Reading mutations in a minibinder for a SCAN box protein

The target is a SCAN box domain-containing protein from a placental mammal, possibly just one domain of it. The site is a mostly helical surface of hydrophobic and charged residues, and the binder is a helical protein of 86 residues.

Target sequence: SPEKQPRMTTFLEHEEQKGLLIVKAEDHYRGQDSMSQKSSPHRRELFRQHFRKLCYQDTPGPREALTQLWDLCRQWLRPECHTKEQILDLLVLEQFLSILPRDLQAWVQAHHPETGEEAVTVLEDLERKLDEPQKQ

Starting binder: SEEEAEKARIRRKLKEIGEIAEANILKYLRKERNGEEVEEADDEDAEIAGNYFKPASQIADNPEAFEKLYEEFMRIMEERAKARAQ

All structures and binding effects here come from computation, not from experiment. Every mutation is in the binder. Each variant is compared with the best design so far, initially the starting binder, and its mutations are kept only if the prediction improves.

What happens with K to E at position 54, L to E at 69 and E to R at 72?

Result: The variant is predicted to bind worse. Binder K54, in helix 2, hydrogen-bonds to target Q109 and lies against A110, while the two helix 3 residues only graze the target. Reversing the charge at 54 may disturb these contacts, but the variant cannot be placed reliably.

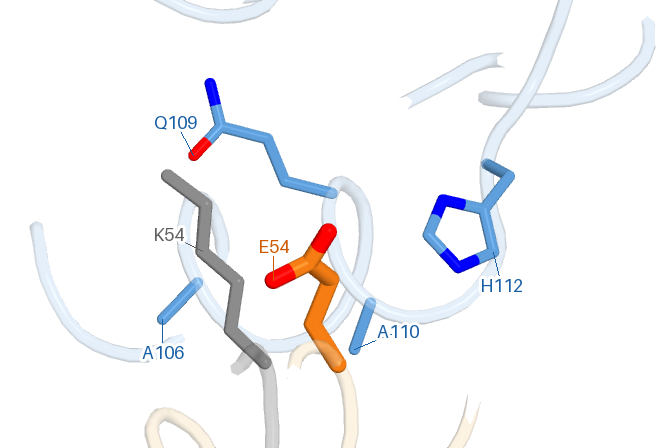
K to E at position 54 near target Q109 and A110, with the old side chain gray, the new one orange and target residues blue. Here and below, any dashes link polar atoms that lie close in one sampled model; only those that persist from model to model count as bonds in the text.

How does the binder fare with L to V at position 29, I to T at 48 and E to Q at 72?

Result: The predicted effect is negative, and the pose is uncertain. Binder L29, in helix 1, rests on target L126 and L130, and I48 on target F11. Shorter valine and polar threonine probably cover these hydrophobic partners less well.

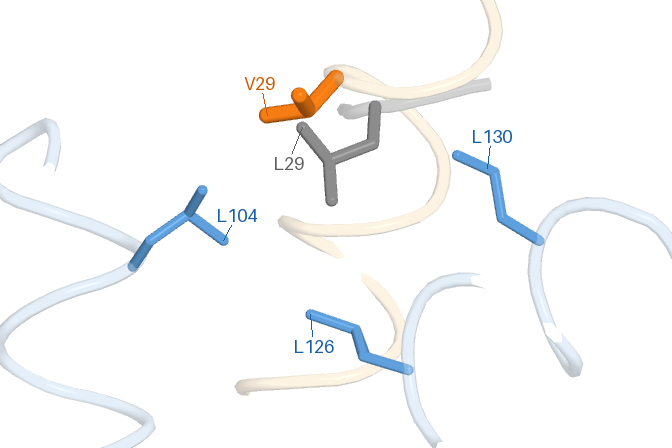
L to V at position 29, overlaid on the earlier pose, with target L104, L126 and L130.

What about L to K at position 26, D to R at 61 and E to R at 72?

Result: These mutations are predicted to weaken binding. No dependable pose emerges, but lysine would bring a positive charge to where binder L26 meets target L126, K129 and L130. The loop residue D61 also gives up the carboxylate that hydrogen-bonds to target Y29.

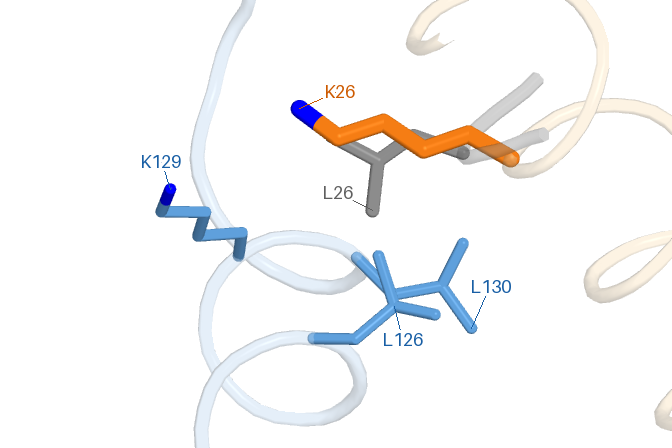
L to K at position 26, with target L126, K129 and L130.

What follows from F to V at position 53, K to T at 54 and L to Y at 69?

Result: The variant is predicted to bind worse, with no clear placement. The ring of binder F53 covers target W107, A110 and H111, a span valine is unlikely to fill. Threonine may also be too short to reach target Q109.

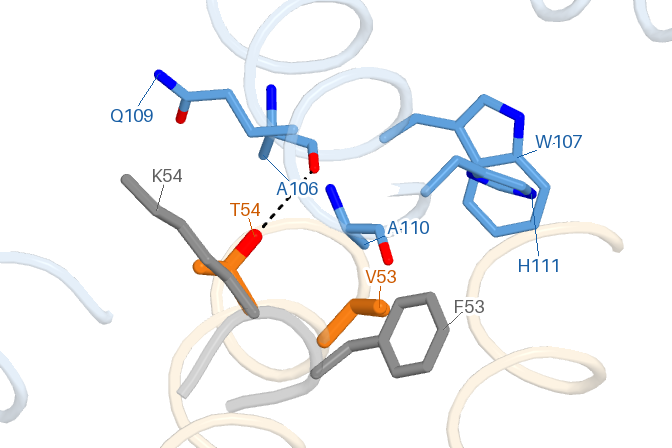
F to V at position 53 and K to T at 54, with target W107, Q109, A110 and H111.

What is the effect of L to I at position 29 and E to A at 40?

Result: The predicted effect is negative. Binder E40 has no lasting target contact, so suspicion falls on position 29, where isoleucine branches closer to the backbone and may fit target L126 and L130 differently. The pose is too uncertain to confirm this.

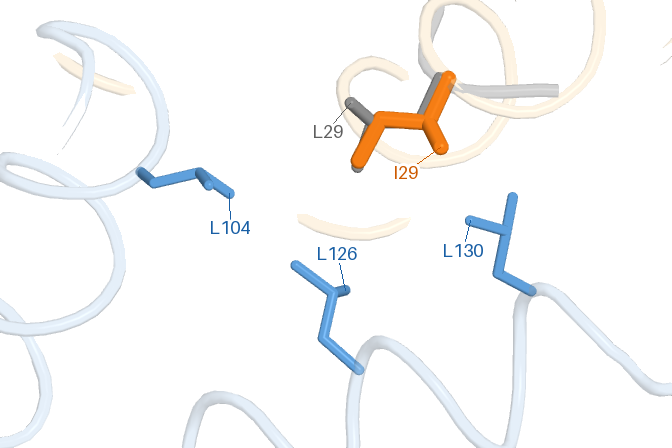
L to I at position 29, overlaid on the earlier pose, with target L126 and L130.

How do I to T at position 25, D to N at 43 and I to T at 48 work out?

Result: Together they are predicted to weaken binding, and the pose is unresolved. Asparagine removes a negative charge near target D103, which could help. However, the threonines replace hydrophobic side chains, I25 against target W107 and L126 and I48 against F11, which may cost more.

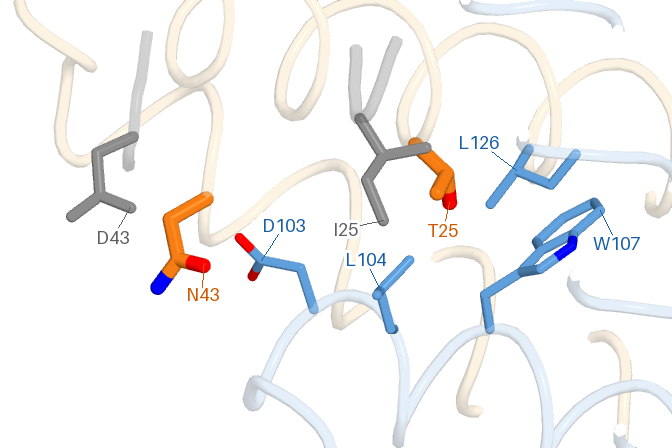
I to T at position 25 and D to N at 43, with target D103, W107 and L126.

What happens with K to T at position 54, Q to Y at 58 and E to I at 79?

Result: The variant is predicted to bind worse. Binder Q58 sits against target H42 and H112, E79 forms a salt bridge with target R7, and K54 bonds to Q109. Isoleucine cannot keep that salt bridge, but without a trustworthy pose the tyrosine cannot be judged.

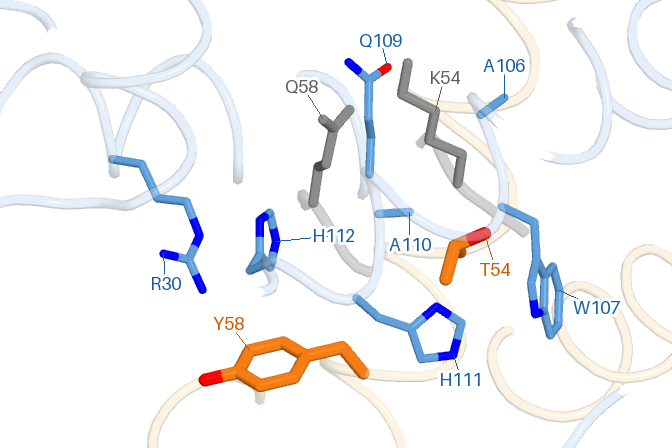
K to T at position 54 and Q to Y at 58, with target Q109, A110 and H112.

What about L to W at position 26, E to R at 40 and R to M at 80?

Result: The predicted effect is negative, with no settled pose. Of these binder residues, only L26 steadily contacts the target. Tryptophan is hydrophobic too, but may be too bulky for the space beside target L126, K129 and L130.

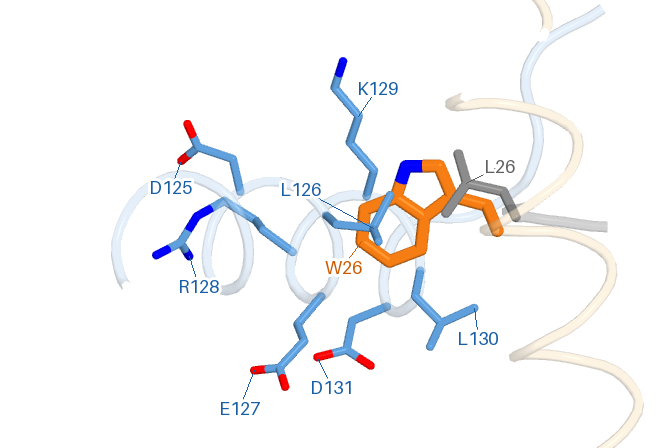
L to W at position 26, overlaid on the earlier pose, with target L126, K129 and L130.

What follows from E to Y at position 44 and Y to E at 52?

Result: The pair is predicted to weaken binding. Binder Y52 leans on target H14, whereas E44 has no regular partner. Losing the ring at 52 may matter, though the variant's position on the target is unclear.

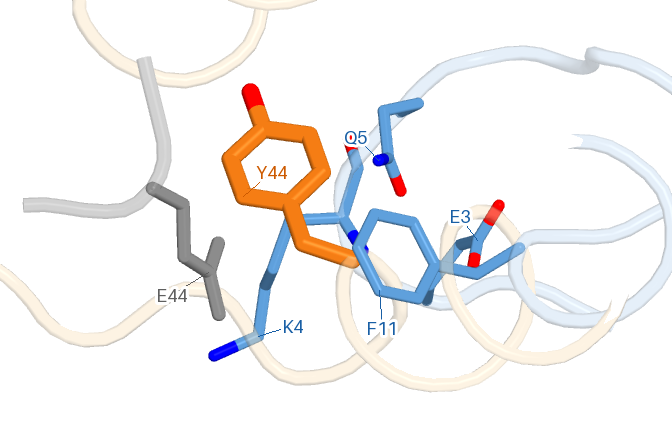
E to Y at position 44, overlaid on the earlier pose, with target K4, Q5 and F11.

How does the binder fare with S to A at position 57, D to L at 61 and I to A at 76?

Result: It is predicted to bind worse and cannot be placed with confidence. Binder S57 hydrogen-bonds to target H112 and the backbone of A110, and D61 to target Y29. Neither new side chain can form such bonds, a plausible cause.

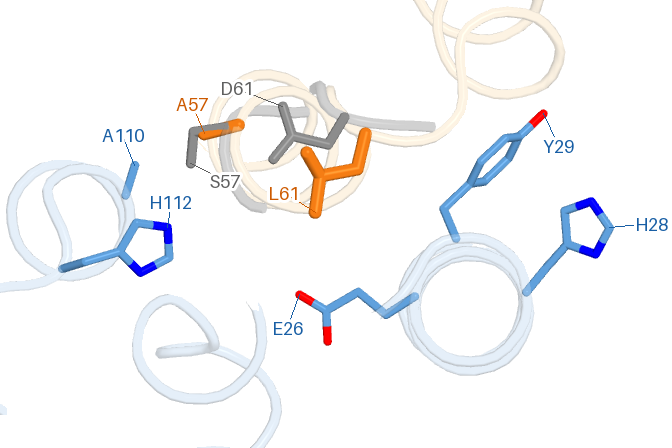
S to A at position 57 and D to L at 61, with target Y29, A110 and H112.

What is the effect of P to F at position 55 and Q to S at 58?

Result: The variant is predicted to bind far better and becomes the best design so far. Binder P55 lies against target K18 and I22; in the shifted pose, F55 meets E15 and E16 instead. S58 hydrogen-bonds to target H42 but lacks glutamine's contact with H112, which gains a backbone hydrogen bond with binder S57. Binder D43 and E44 engage target R7, while L29 leaves L126. Removing proline may let helix 2 settle better, although neither mutation is tested alone.

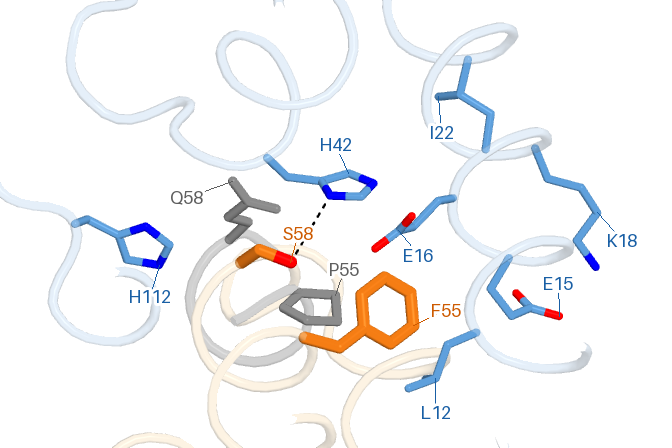
P to F at position 55 and Q to S at 58, with target E15, E16, K18, I22, H42 and H112.

With F55 and S58 in place, what happens with A to T at position 21, L to E at 26 and F to Y at 55?

Result: The predicted effect is strongly negative, and no reliable pose remains. Binder A21 only brushes target W107, and tyrosine adds just a hydroxyl at 55. The likeliest problem is a charged glutamate against target L126 and L130.

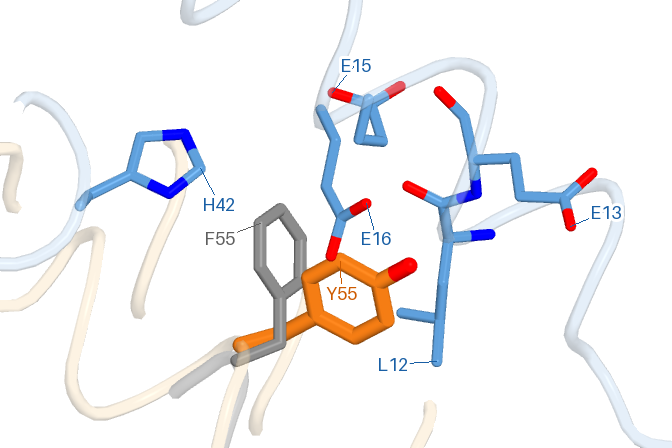
F to Y at position 55, overlaid on the earlier pose, with target E15 and E16.

What about E to D at position 22 and L to Q at 26?

Result: These mutations are predicted to weaken binding greatly. Binder E22 lies along target W107 and forms a salt bridge with K129, which shorter aspartate may struggle to reach. Glutamine puts a polar group against the target leucines. With the pose in doubt, either could be responsible.

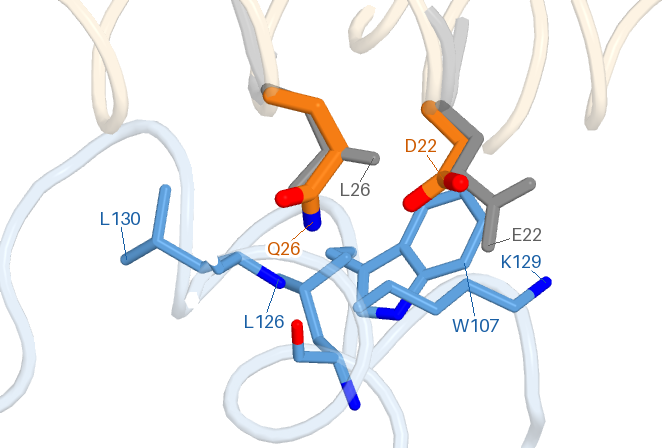
E to D at position 22 and L to Q at 26, with target W107, L126, K129 and L130.

How do L to V at position 29, E to G at 47 and L to I at 69 work out?

Result: The variant is predicted to bind much worse. Binder E47 forms salt bridges with target R7 and R102, whereas glycine merely skims D103 and may loosen helix 2. As the pose moves, V29 retains target L130, I69 meets target A25, K54 bonds to Q109 and E44 leaves R7. The lost salt bridges seem the best explanation.

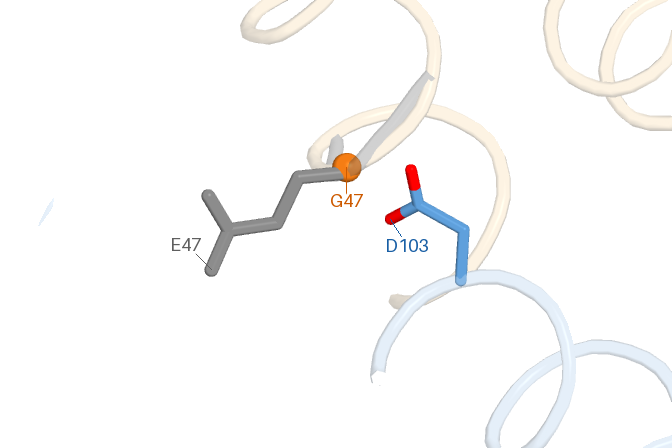
E to G at position 47 near target D103, with the old binder overlaid on the new pose.

What follows from F to E at position 55, S to F at 58 and E to D at 71?

Result: The predicted effect is positive, making this the best design so far. Where serine meets only target H42, F58 spreads across P41, H42, E45 and H112 and forms a backbone hydrogen bond with H42. Neither E55 nor D71 holds a steady contact. The pose shifts, bringing binder K54 onto target A106 and parting D43 and E44 from R7. The ring's broad coverage probably drives the gain, though it is not isolated.

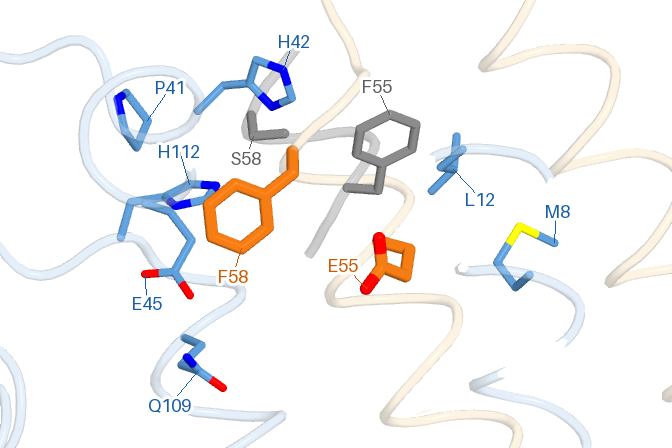
S to F at position 58 and F to E at 55, with target P41, H42, E45 and H112.

With E55, F58 and D71 carried forward, what happens with R to H at position 30, N to Y at 51 and F to H at 58?

Result: The variant is predicted to bind far worse. Binder R30 hydrogen-bonds to target Q134 and the backbone of K129; histidine keeps only the contact with L130. H58 retains target H42 and H112 but loses P41 and E45. In the altered pose, new contacts such as binder Y51 with target L12 apparently fail to compensate.

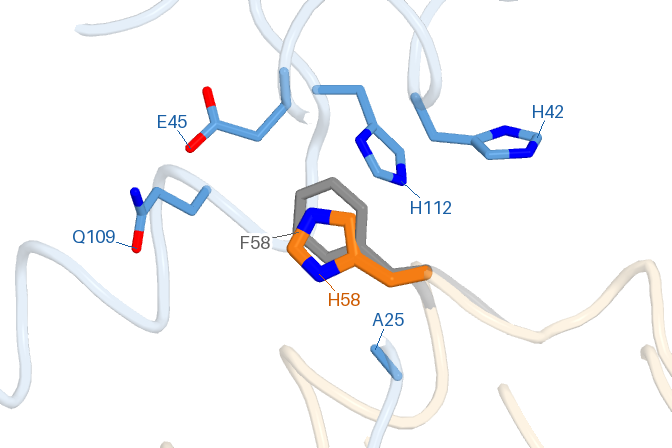
F to H at position 58, with the old binder overlaid on the new pose and target H42, E45 and H112.

What about F to L at position 58 and E to T at 72?

Result: The pair is predicted to weaken binding. Binder L58 keeps target P41, H42 and H112 but loses E45 and the backbone hydrogen bond, while T72 only grazes target R7. The binder shifts, with E55 and L69 reaching target F11 and K54 leaving A106. Leucine seems to fill this spot less fully than phenylalanine.

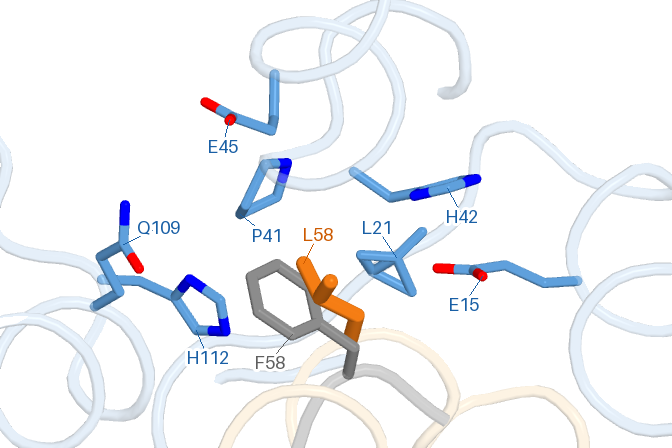
F to L at position 58, with target P41, H42, E45 and H112.

What is the effect of N to H at position 51, L to P at 69 and I to V at 76?

Result: The predicted effect is strongly negative, and the contacts explain little. Position 51 brushes target A106 before and after, and the other two have no steady partner. Proline may distort helix 3; the pose does move, with binder E47 no longer lying against target R102 and A21 settling on W107.

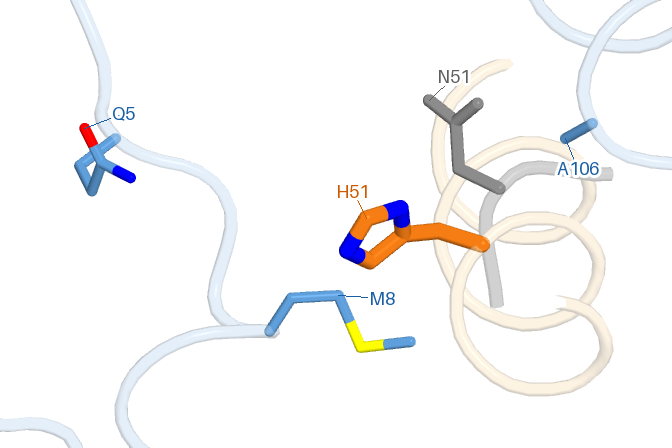
N to H at position 51, with target Q5, M8 and A106.

The best design overall differs from the start by P to E at position 55, Q to F at 58 and E to D at 71. It is predicted to bind far better, with a confidently modelled interface.

Final binder: SEEEAEKARIRRKLKEIGEIAEANILKYLRKERNGEEVEEADDEDAEIAGNYFKEASFIADNPEAFEKLYDEFMRIMEERAKARAQ

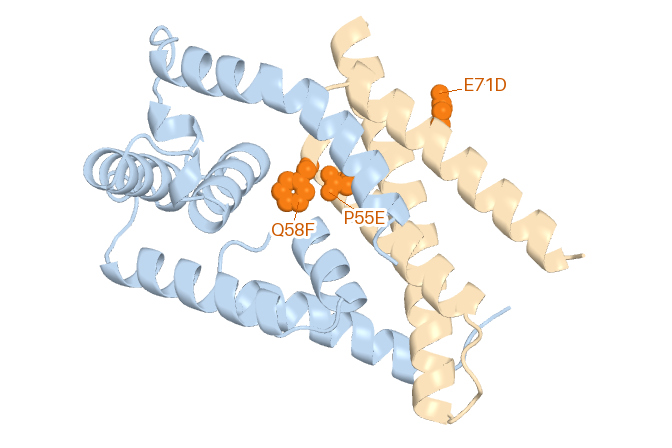
The final complex, with the target pale blue, the binder pale orange and side chains that differ from the start as orange spheres.

What does this target want from a binder? Since mutations always come in groups, each preference is an inference. On helix 1, the predictions favor hydrophobic I25, L26 and L29 against target W107, L126 and L130. Long charged side chains flank them: E22 for target K129, R30 for the K129 backbone and Q134, and R33 for D131.

On helix 2, they favor an acidic E47 for target R102, an aromatic F53 over W107, A110 and H111, a long K54 along A106 and Q109, and a small hydrogen-bonding S57 at H112. Phenylalanine is the preferred choice at 58, covering target P41, H42, E45 and H112, while position 55 needs no steady contact. The predictions argue against polar or bulky replacements at 26, shorter side chains at 22, 30 and 47, and proline within the helices, even away from the interface.